# Varying a nanobody against a Campylobacter MmcQ/YjbR protein

The target is a Campylobacter DNA-binding protein of the MmcQ/YjbR family, or possibly one domain of it. The site is mostly helical and mixes charged and nonpolar side chains, many of them near the C-terminus.

Target sequence: MMPVRKRVFSYIEEKFGSQGERIFDKHPEFAVFRHAKNRKWFAVFMRVDGGKLGLKSAHELEILNLKCKPDLAAILRDGDQILPAYHMNKKHWISVNLSSKIAPGQVEDLIDLSFELTR

Starting nanobody (VHH): QVQLVESGGGMVQPGGSLRLSCAASGFTFSSYYMSWVRRAPGKGPEWVSYIFRILGIGLYADSVKGRFTISRDNAKNTLYLQMNSLKPEDTALYYCARADLPVGESAYWGQGTQVTVSS

Computed backbone of the complex, before any changes:
Amino acid sequence: MMPVRKRVFSYIEEKFGSQGERIFDKHPEFAVFRHAKNRKWFAVFMRVDGGKLGLKSAHELEILNLKCKPDLAAILRDGDQILPAYHMNKKHWISVNLSSKIAPGQVEDLIDLSFELTR
Amino acid sequence: QVQLVESGGGMVQPGGSLRLSCAASGFTFSSYYMSWVRRAPGKGPEWVSYIFRILGIGLYADSVKGRFTISRDNAKNTLYLQMNSLKPEDTALYYCARADLPVGESAYWGQGTQVTVSS
């Protein structure tokens, strides 16, 4: 079985041709996905302590930061699968909890939206 | 071969309701974003609504928010548009459209179904 991180990275690479860039010296596991033409970020992978995400668990979780429409972001935030953006602008970004039970197709839908919003 | 066949149009009085259906075949319906687009007499196409593949959430044009509801049944390969509180300005040929990405151009359109709202 493939780790969720690997499945997500493969989806982005295969569909959008974007390789995860490792640009954080102190966090080599973080990855940024950019558009080839305008270089804008459309997805940011991080590992973050659950406590910093407002969750009860102290376990480190994998998240994917994605751009989202503010109205949709407000609807999607459920405190479990979709969280207020960590480290990014909270009005225009969400954090998708990849360690949750969120369905793969839902993650893909949100990745696709972020890609379009940053085009 | 991709086919999209709209139905459910007709004539109604202002304030009335109609439910449009779109039967899809020739592709994996659940893999695509779907939308409704309308064309009023003498006007270009106007996006009415989008629906995500798996999230099941609809996005709407301001002119129809609160009155129209988009839905899909992936098991039956069918897209729906519930139109309530219809107004004369909703008079148009309504098309079902398939898109590879959310918020974007649709490559495949059906033949359309006519909706006429008049006294």
């Amino acid at each position: 079985m493939m780790p969720v991180r690997k499945r997500v990275f493969s989806y982005i690479e295969e569909k959008f041709g974007s390789q995860g860039e490792r640009i954080f010296d102190k966090h080599p596991e973080f990855a940024v996905f950019r558009h080839a033409k305008n270089r804008k970020w459309f997805a940011v992978f991080m590992r973050v302590d659950g406590g910093k995400l407002g969750l009860k668990s102290a376990h480190e979780l994998e998240i994917l930061n994605l751009k989202c429409k503010p109205d949709l972001a407000a609807i999607l935030r459920d405190g479990d699968q979709i969280l207020p953006a960590y480290h990014m602008n909270k009005k225009h970004w969400i954090s998708v909890n990849l360690s949750s039970k969120i369905a793969p197709g839902q993650v893909e839908d949100l990745i696709d939206l972020s890609f379009e919003l940053t085009r | 071969q991709v086919q999209l066949v709209e139905s459910g149009g007709g004539m109604v009085q202002p304030g009335g309701s109609l439910r449009l259906s779109c039967a899809a075949s020739g592709f994996t319906f659940s893999s695509y974003y779907m939308s409704w687009v309308r064309r009023a007499p003498g006007k270009g196409p106007e996006w009415v609504s989008y629906i995500f593949r798996i999230l099941g959430i609809g996005l709407y044009a301001d002119s129809v928010k609160g009155r129209f509801t988009i839905s899909r049944d992936n098991a039956k390969n069918t897209l729906y548009l519930q139109m309530n509180s219809l107004k004369p300005e909703d008079t148009a040929l309504y098309y079902c459209a398939r898109a590879d990405l959310p918020v974007g151009e649709s490559a495949y359109w059906g033949q359309g179904t006519q909706v006429t709202v008049s006294s």

All structures and binding outcomes here are computed, and none has been measured. Numbering runs sequentially along each chain and follows no antibody scheme. Each step makes swaps in the nanobody and is compared with the running best, which is initially the starting design.

## Step 1: Positions 53 and 103

Swapping Arg53 to His and Val103 to His makes predicted affinity far lower. Binder Arg53, in CDR2, forms salt bridges with target Glu108 and Asp109 and hydrogen-bonds to the Gly105 backbone, while binder Val103, in CDR3, only grazes the surface. The variant cannot be placed reliably on the target. Histidine is shorter than arginine and mostly neutral, so lost charge pairing is a likely contributor.

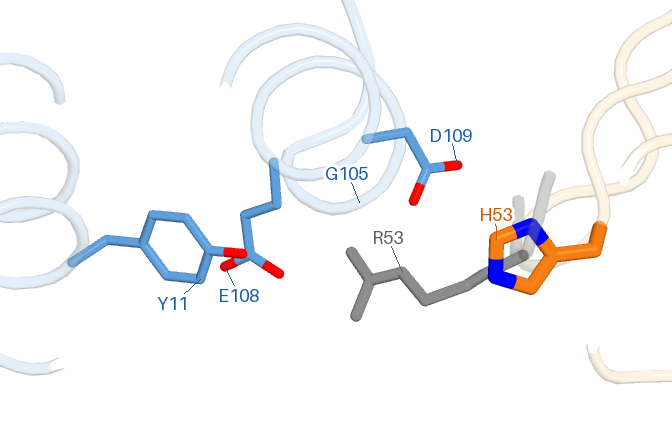
Arg53 to His near target Gly105, Glu108 and Asp109, with the old side chain gray, the new one orange and target residues blue. Each close-up shows one of several predicted models, with close polar atoms joined by dashes; the text counts only contacts that most of the models share.

## Step 2: Positions 33 and 53

With Tyr33 to His and Arg53 to Gln, the design ranks far lower. Binder Tyr33, in CDR1, rests against target Asp109 and Asp112 and hydrogen-bonds to both. Histidine may fall short of them, and glutamine cannot replace arginine's salt bridges. No dependable complex emerges to show which matters more.

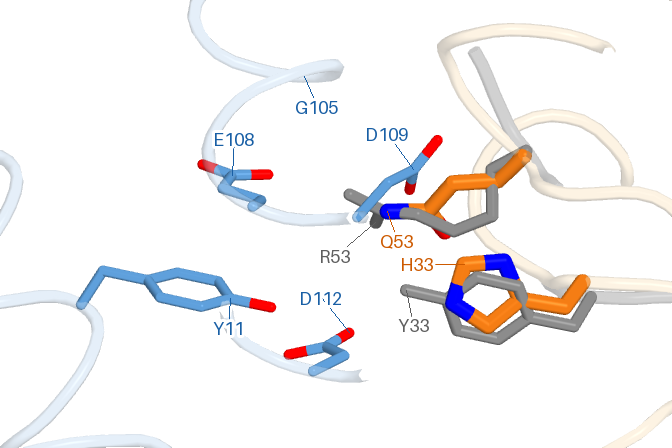
Tyr33 to His and Arg53 to Gln, overlaid on the earlier pose, near target Glu108, Asp109 and Asp112.

## Step 3: Positions 53 and 100

Arg53 to His with Asp100 to Gln sends computed binding sharply down. Binder Asp100, in CDR3, only brushes target Lys15, so the lost arginine contacts are the stronger suspect, though the variant's placement is uncertain. Net charge hardly changes, which suggests that where a charge sits matters.

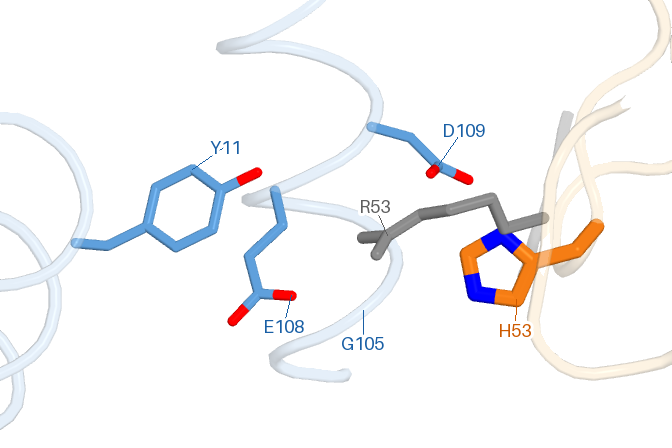
Arg53 to His beside target Tyr11, Glu108 and Asp109.

## Step 4: Positions 52 and 55

Phe52 to Asn plus Leu55 to Gln is strongly disfavored by the calculation. In the binder's CDR2, Phe52 covers target Leu72, Asp109 and Leu113, and Leu55 lies against target Gln106, Asp109 and Leu110. Polar amides probably make poor partners for those leucines, and no convincing binding mode remains.

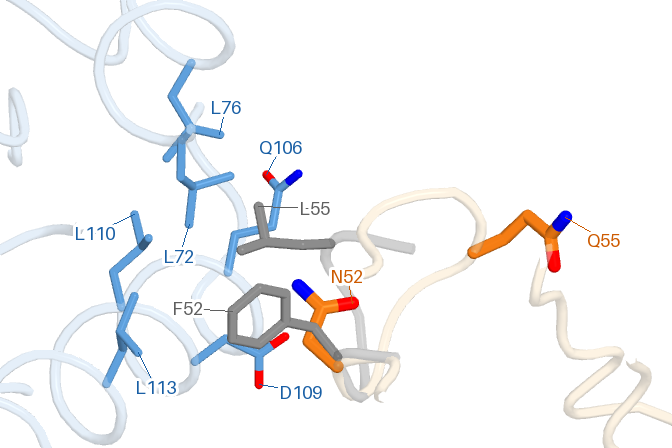
Phe52 to Asn and Leu55 to Gln, overlaid on the earlier pose, near target Leu72, Leu110 and Leu113.

## Step 5: Positions 33 and 101

Changing Tyr33 to Arg and Leu101 to Phe is expected to hurt badly. Binder Leu101, in CDR3, fits against target Phe16, Asp112 and Glu116, where a rigid ring may be too bulky. Arginine complements the aspartates facing binder position 33 in charge, but lacks tyrosine's shape. With no reliable complex, both explanations are tentative.

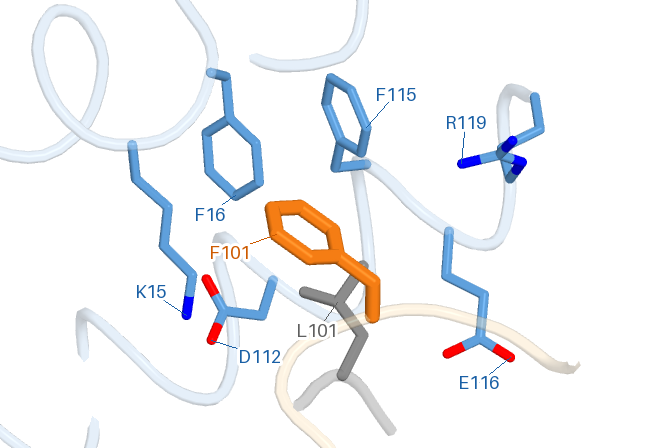
Leu101 to Phe among target Phe16, Asp112, Phe115 and Glu116.

## Step 6: Positions 52 and 54

The pair Phe52 to Tyr and Ile54 to Thr ranks far lower. Tyrosine adds a hydroxyl to a ring that lies against target Leu72 and Leu113, and threonine offers less nonpolar surface to target Gly105 and Gln106. Burying polar groups without partners could be the cost, but the modelled arrangement is too uncertain to tell.

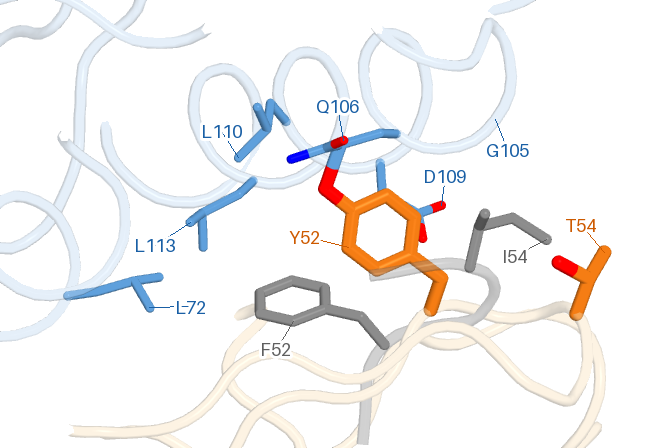
Phe52 to Tyr and Ile54 to Thr near target Leu72, Gly105, Gln106 and Leu113.

## Step 7: Positions 52 and 53

After Phe52 to Asn and Arg53 to Leu, predicted affinity is much lower, and the binder has no clear placement. The swaps reverse the local chemistry: a polar group would face target Leu72 and Leu113, and a hydrocarbon would face target Glu108 and Asp109. Both look like mismatches.

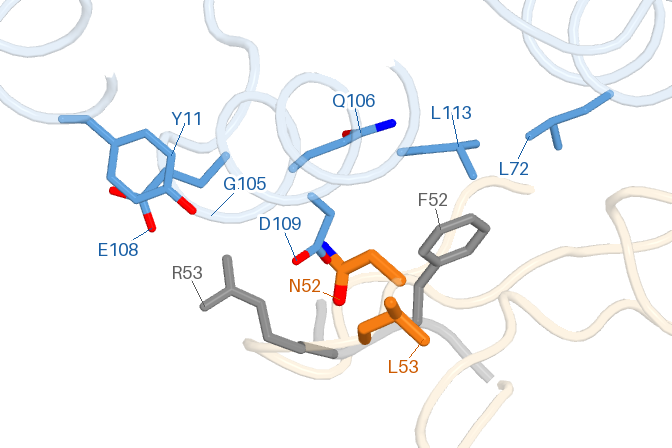
Phe52 to Asn and Arg53 to Leu near target Leu72, Glu108, Asp109 and Leu113.

## Step 8: Positions 53 and 102

Arg53 to Pro and Pro102 to Ala together are heavily disfavored. Binder Arg53 also hydrogen-bonds to target Asp109 through its backbone, and proline has neither the charge nor an amide hydrogen. Alanine would also trim the CDR3 contact with target Asp112, Leu113 and Glu116. Either could explain why no trustworthy complex appears.

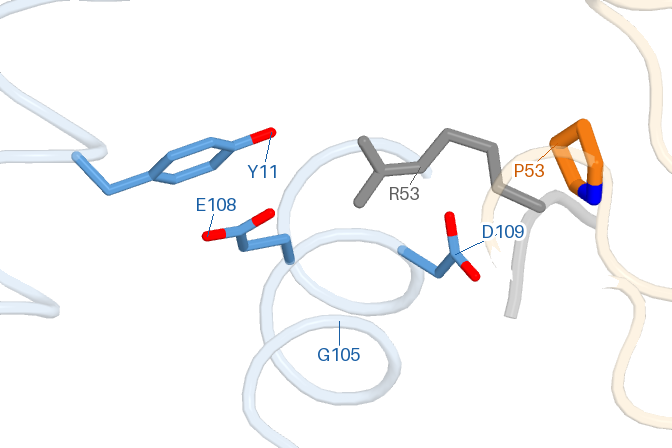
Arg53 to Pro beside target Gly105, Glu108 and Asp109.

## Step 9: Positions 33 and 57

When Tyr33 to Arg accompanies Ile57 to Pro, computed binding drops steeply and the orientation is unresolved. Binder Ile57, in CDR2, normally leans on target Leu72 and Leu76. Proline may shrink that contact and distort the loop, on top of the loss of tyrosine's hydrogen bonds.

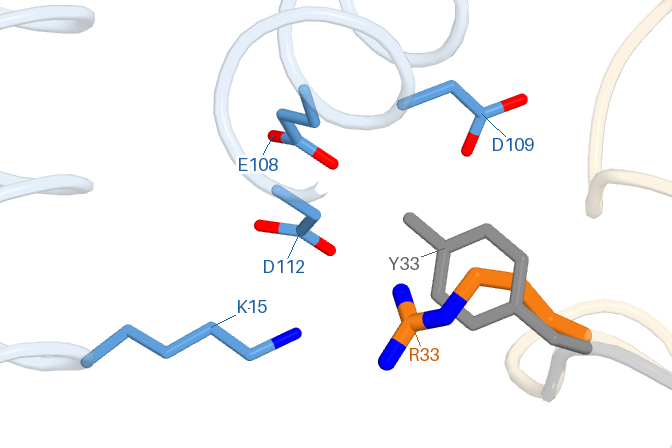
Tyr33 to Arg, overlaid on the earlier pose, near target Glu108, Asp109 and Asp112.

## Step 10: Positions 52 and 53

Combining Phe52 to Gln with Arg53 to Lys gives a far lower rank and no dependable structure. Lysine keeps the charge facing target Glu108 and Asp109, but lacks arginine's broad hydrogen-bonding head. Since the ring covering the target leucines disappears too, lysine cannot be judged alone.

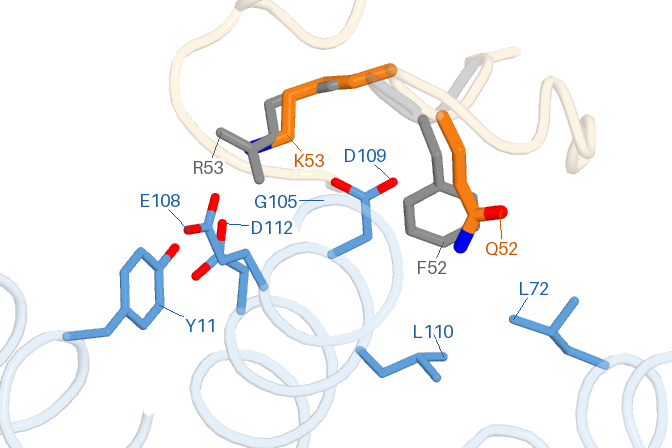
Phe52 to Gln and Arg53 to Lys near target Leu72, Glu108 and Asp109.

## Step 11: Positions 33 and 57

Tyr33 to Arg with Ile57 to Met is expected to hurt greatly, and the placement is again doubtful. Methionine is a fairly mild replacement beside target Leu72 and Leu76. Arginine at binder position 33 has now fared poorly with three different partners, which points to it without isolating it.

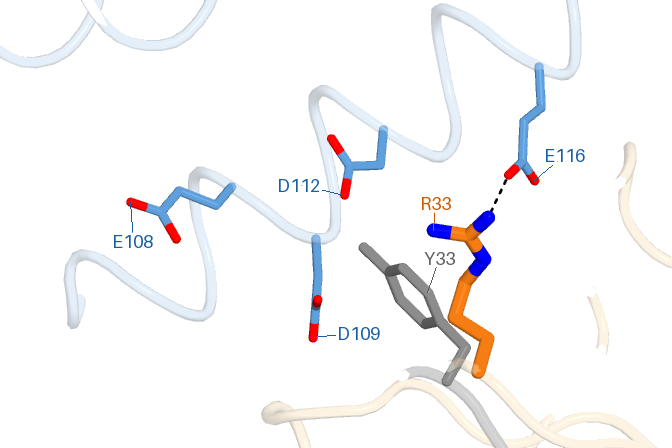
Tyr33 to Arg near target Asp109, Asp112 and Glu116.

## Step 12: Positions 53 and 55

For Arg53 to Leu and Leu55 to Trp, predicted affinity is far lower. Leucine cannot pair with the target's acids, and tryptophan may crowd target Gln106 and Leu110, although no reliable model confirms it. The starting design remains the running best.

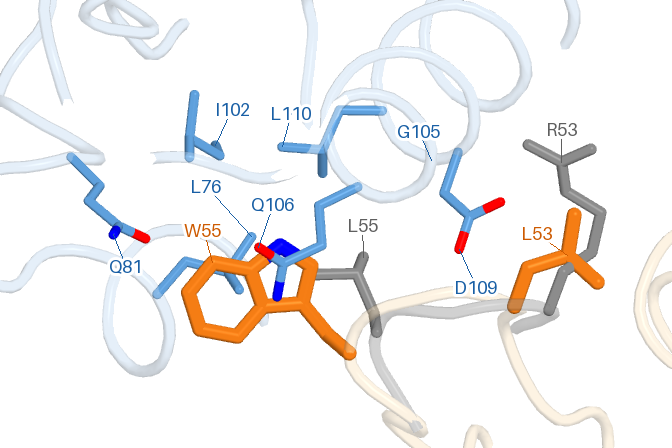
Arg53 to Leu and Leu55 to Trp, overlaid on the earlier pose, near target Gln106, Asp109 and Leu110.

## Step 13: Positions 103 and 106

With Val103 to Tyr and Ser106 to Pro, the design ranks higher. Valine scarcely reaches target Lys69, Leu113 and Glu116, whereas tyrosine settles against Lys69 and Leu113. Binder Leu59 meanwhile loses its contact with that lysine. The longer ring plausibly covers surface that valine leaves open. Binder position 106 makes no lasting contact before or after, though proline might stiffen CDR3. Both swaps carry forward.

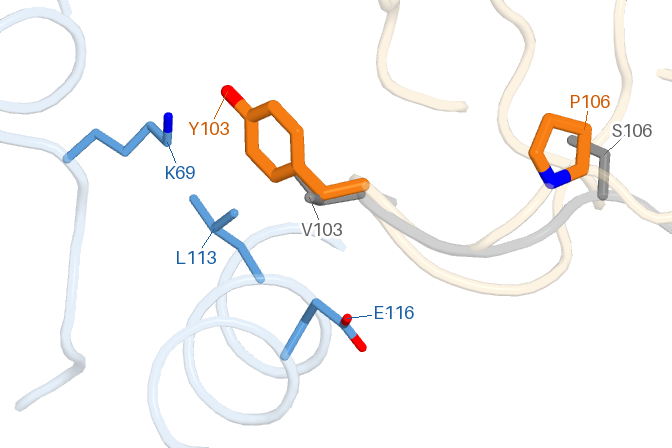
Val103 to Tyr and Ser106 to Pro, with target Lys69, Leu113 and Glu116.

## Step 14: Positions 99 and 104

Ala99 to Ser and Gly104 to Arg send computed binding up. In CDR3, glycine only skims target Glu116, while arginine forms a salt bridge with it. That pairing seems to outweigh the nearby positive charge of target Arg119. Binder position 99 has no persistent contact with either side chain, but an indirect effect is possible. Both swaps join the running best.

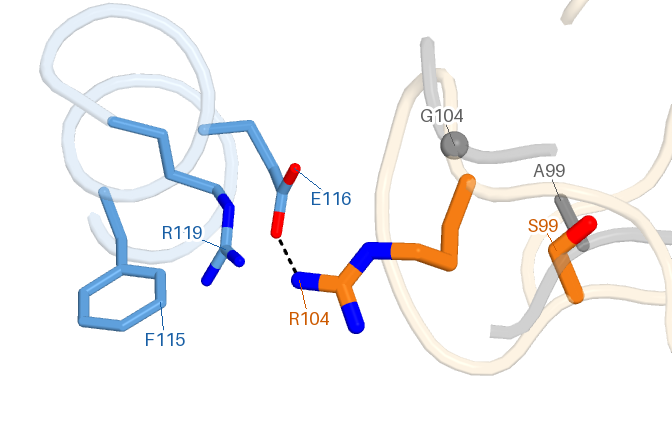
Ala99 to Ser and Gly104 to Arg, with target Phe115, Glu116 and Arg119.

## Step 15: Positions 54 and 104

Ile54 to Val with Arg104 to Asp is disfavored by the calculation. Aspartate replaces the salt bridge with a negative charge beside target Glu116, the likeliest cause. Valine keeps the contact with target Gly105 and the backbone hydrogen bond to Asp109, and also touches Gln106. Binder Arg53 loses its hydrogen bond to target Gly105. Neither swap is kept.

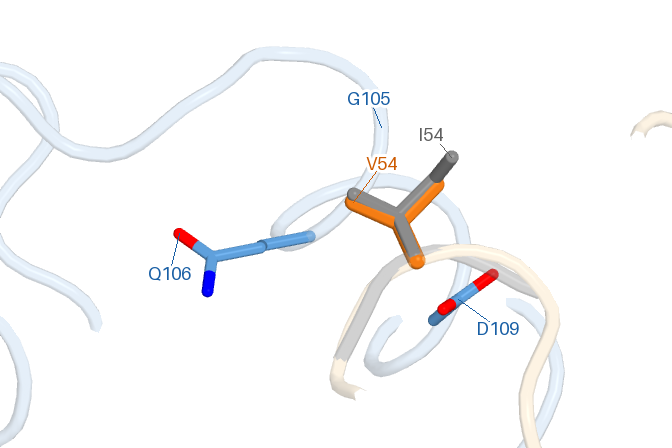
Ile54 to Val beside target Gly105, Gln106 and Asp109.

## Step 16: Positions 54 and 55

Swapping Ile54 to Leu and Leu55 to Asp puts the design far lower in rank, without a credible complex. In the running best, binder Leu55 nestles among target Leu76, Gln106, Asp109 and Leu110. Aspartate would bring a charge against leucines and beside another acid, which is probably more disruptive than the conservative swap next door.

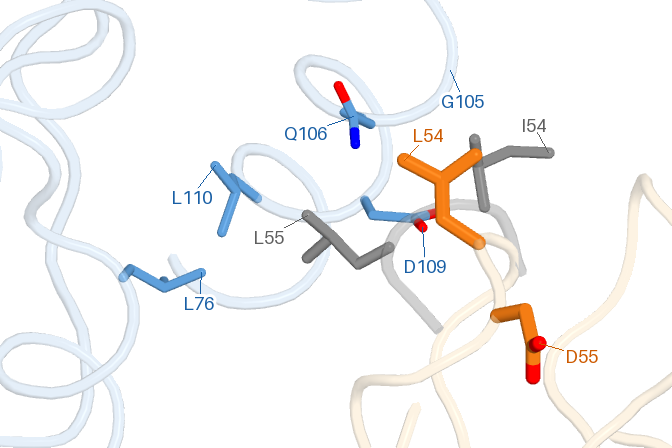
Ile54 to Leu and Leu55 to Asp, overlaid on the earlier pose, near target Leu76, Asp109 and Leu110.

## Step 17: Positions 100 and 103

After Asp100 to Glu and Tyr103 to Trp, predicted affinity is lower. In the running best, binder Tyr103 lies against target Lys69 and Leu113 and also hydrogen-bonds to the lysine. Tryptophan retains only the packing against Lys69, suggesting a poorer fit. Glutamate, like aspartate, hardly reaches target Lys15, and binder Arg53 again loses its bond to target Gly105. The running best stands.

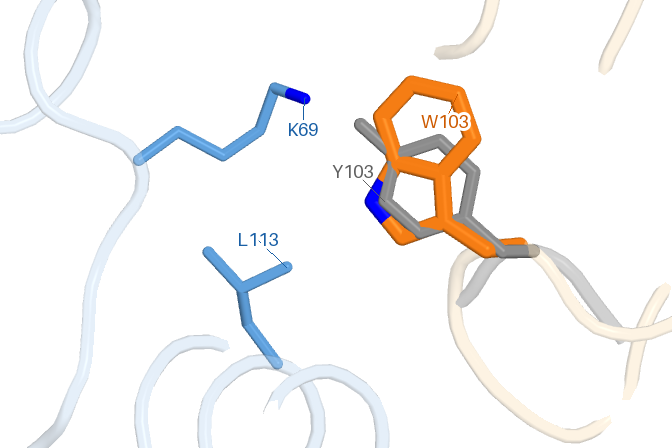
Tyr103 to Trp beside target Lys69 and Leu113.

## Step 18: Positions 54 and 107

Ile54 to His plus Ala107 to Asp is expected to help. Histidine preserves the contact with target Gly105 and the backbone hydrogen bond to Asp109, and now also rests against that aspartate. Binder position 107, in CDR3, has no consistent contact either way.

Binder Arg53 changes partners, giving up target Gly105 and Glu108 for a hydrogen bond to Tyr11 and a salt bridge with Asp112, while approaching the like-charged Lys15. The added packing or this rearrangement may explain the gain, but neither swap can take sole credit. Both are kept.

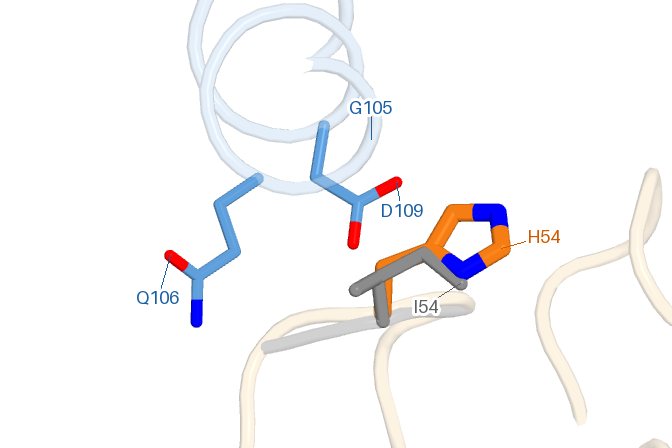
Ile54 to His beside target Gly105, Gln106 and Asp109.

## What this target wants from a binder

The overall best is the design from step 18, which ranks far higher than the start and has a confidently predicted interface. It carries Ile54 to His, Ala99 to Ser, Val103 to Tyr, Gly104 to Arg, Ser106 to Pro and Ala107 to Asp.

Final nanobody: QVQLVESGGGMVQPGGSLRLSCAASGFTFSSYYMSWVRRAPGKGPEWVSYIFRHLGIGLYADSVKGRFTISRDNAKNTLYLQMNSLKPEDTALYYCARSDLPYREPDYWGQGTQVTVSS

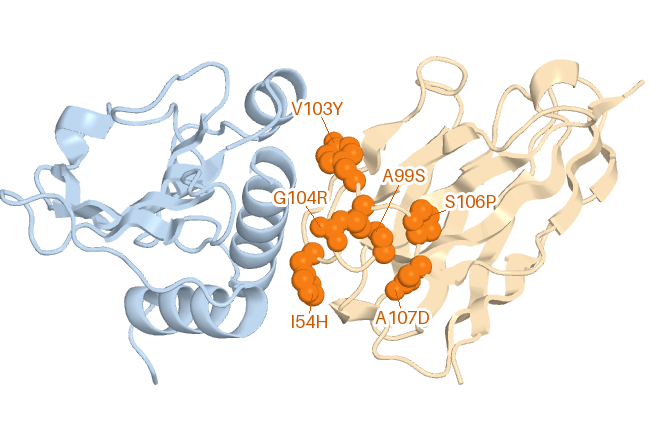
The final complex, with the target pale blue, the binder pale orange and side chains that differ from the start as orange spheres.

The predictions favor a binder that surrounds target Asp109 and Asp112 with hydrogen-bond donors and positive charge. Binder Tyr33 and Arg53 engage both acids, and the backbone of binder residues 53 to 55 holds target Asp109, with histidine fitting at binder position 54.

Around that polar center, they favor nonpolar cover. Binder Phe52, Leu55 and Ile57 meet the patch formed by target Leu72, Leu76, Leu110 and Leu113, while binder Leu101 and Pro102 extend the contact across target Phe16, Asp112, Leu113 and Phe115. Further along CDR3, the preferred designs have tyrosine at 103 against target Lys69 and Leu113, and arginine at 104 opposite target Glu116.

The calculations argue against replacing binder Tyr33 or Arg53, adding polarity at 52 or 55, enlarging 103 to tryptophan, or placing an acid at 104. Because every swap comes paired with another, these preferences for single positions remain inferences.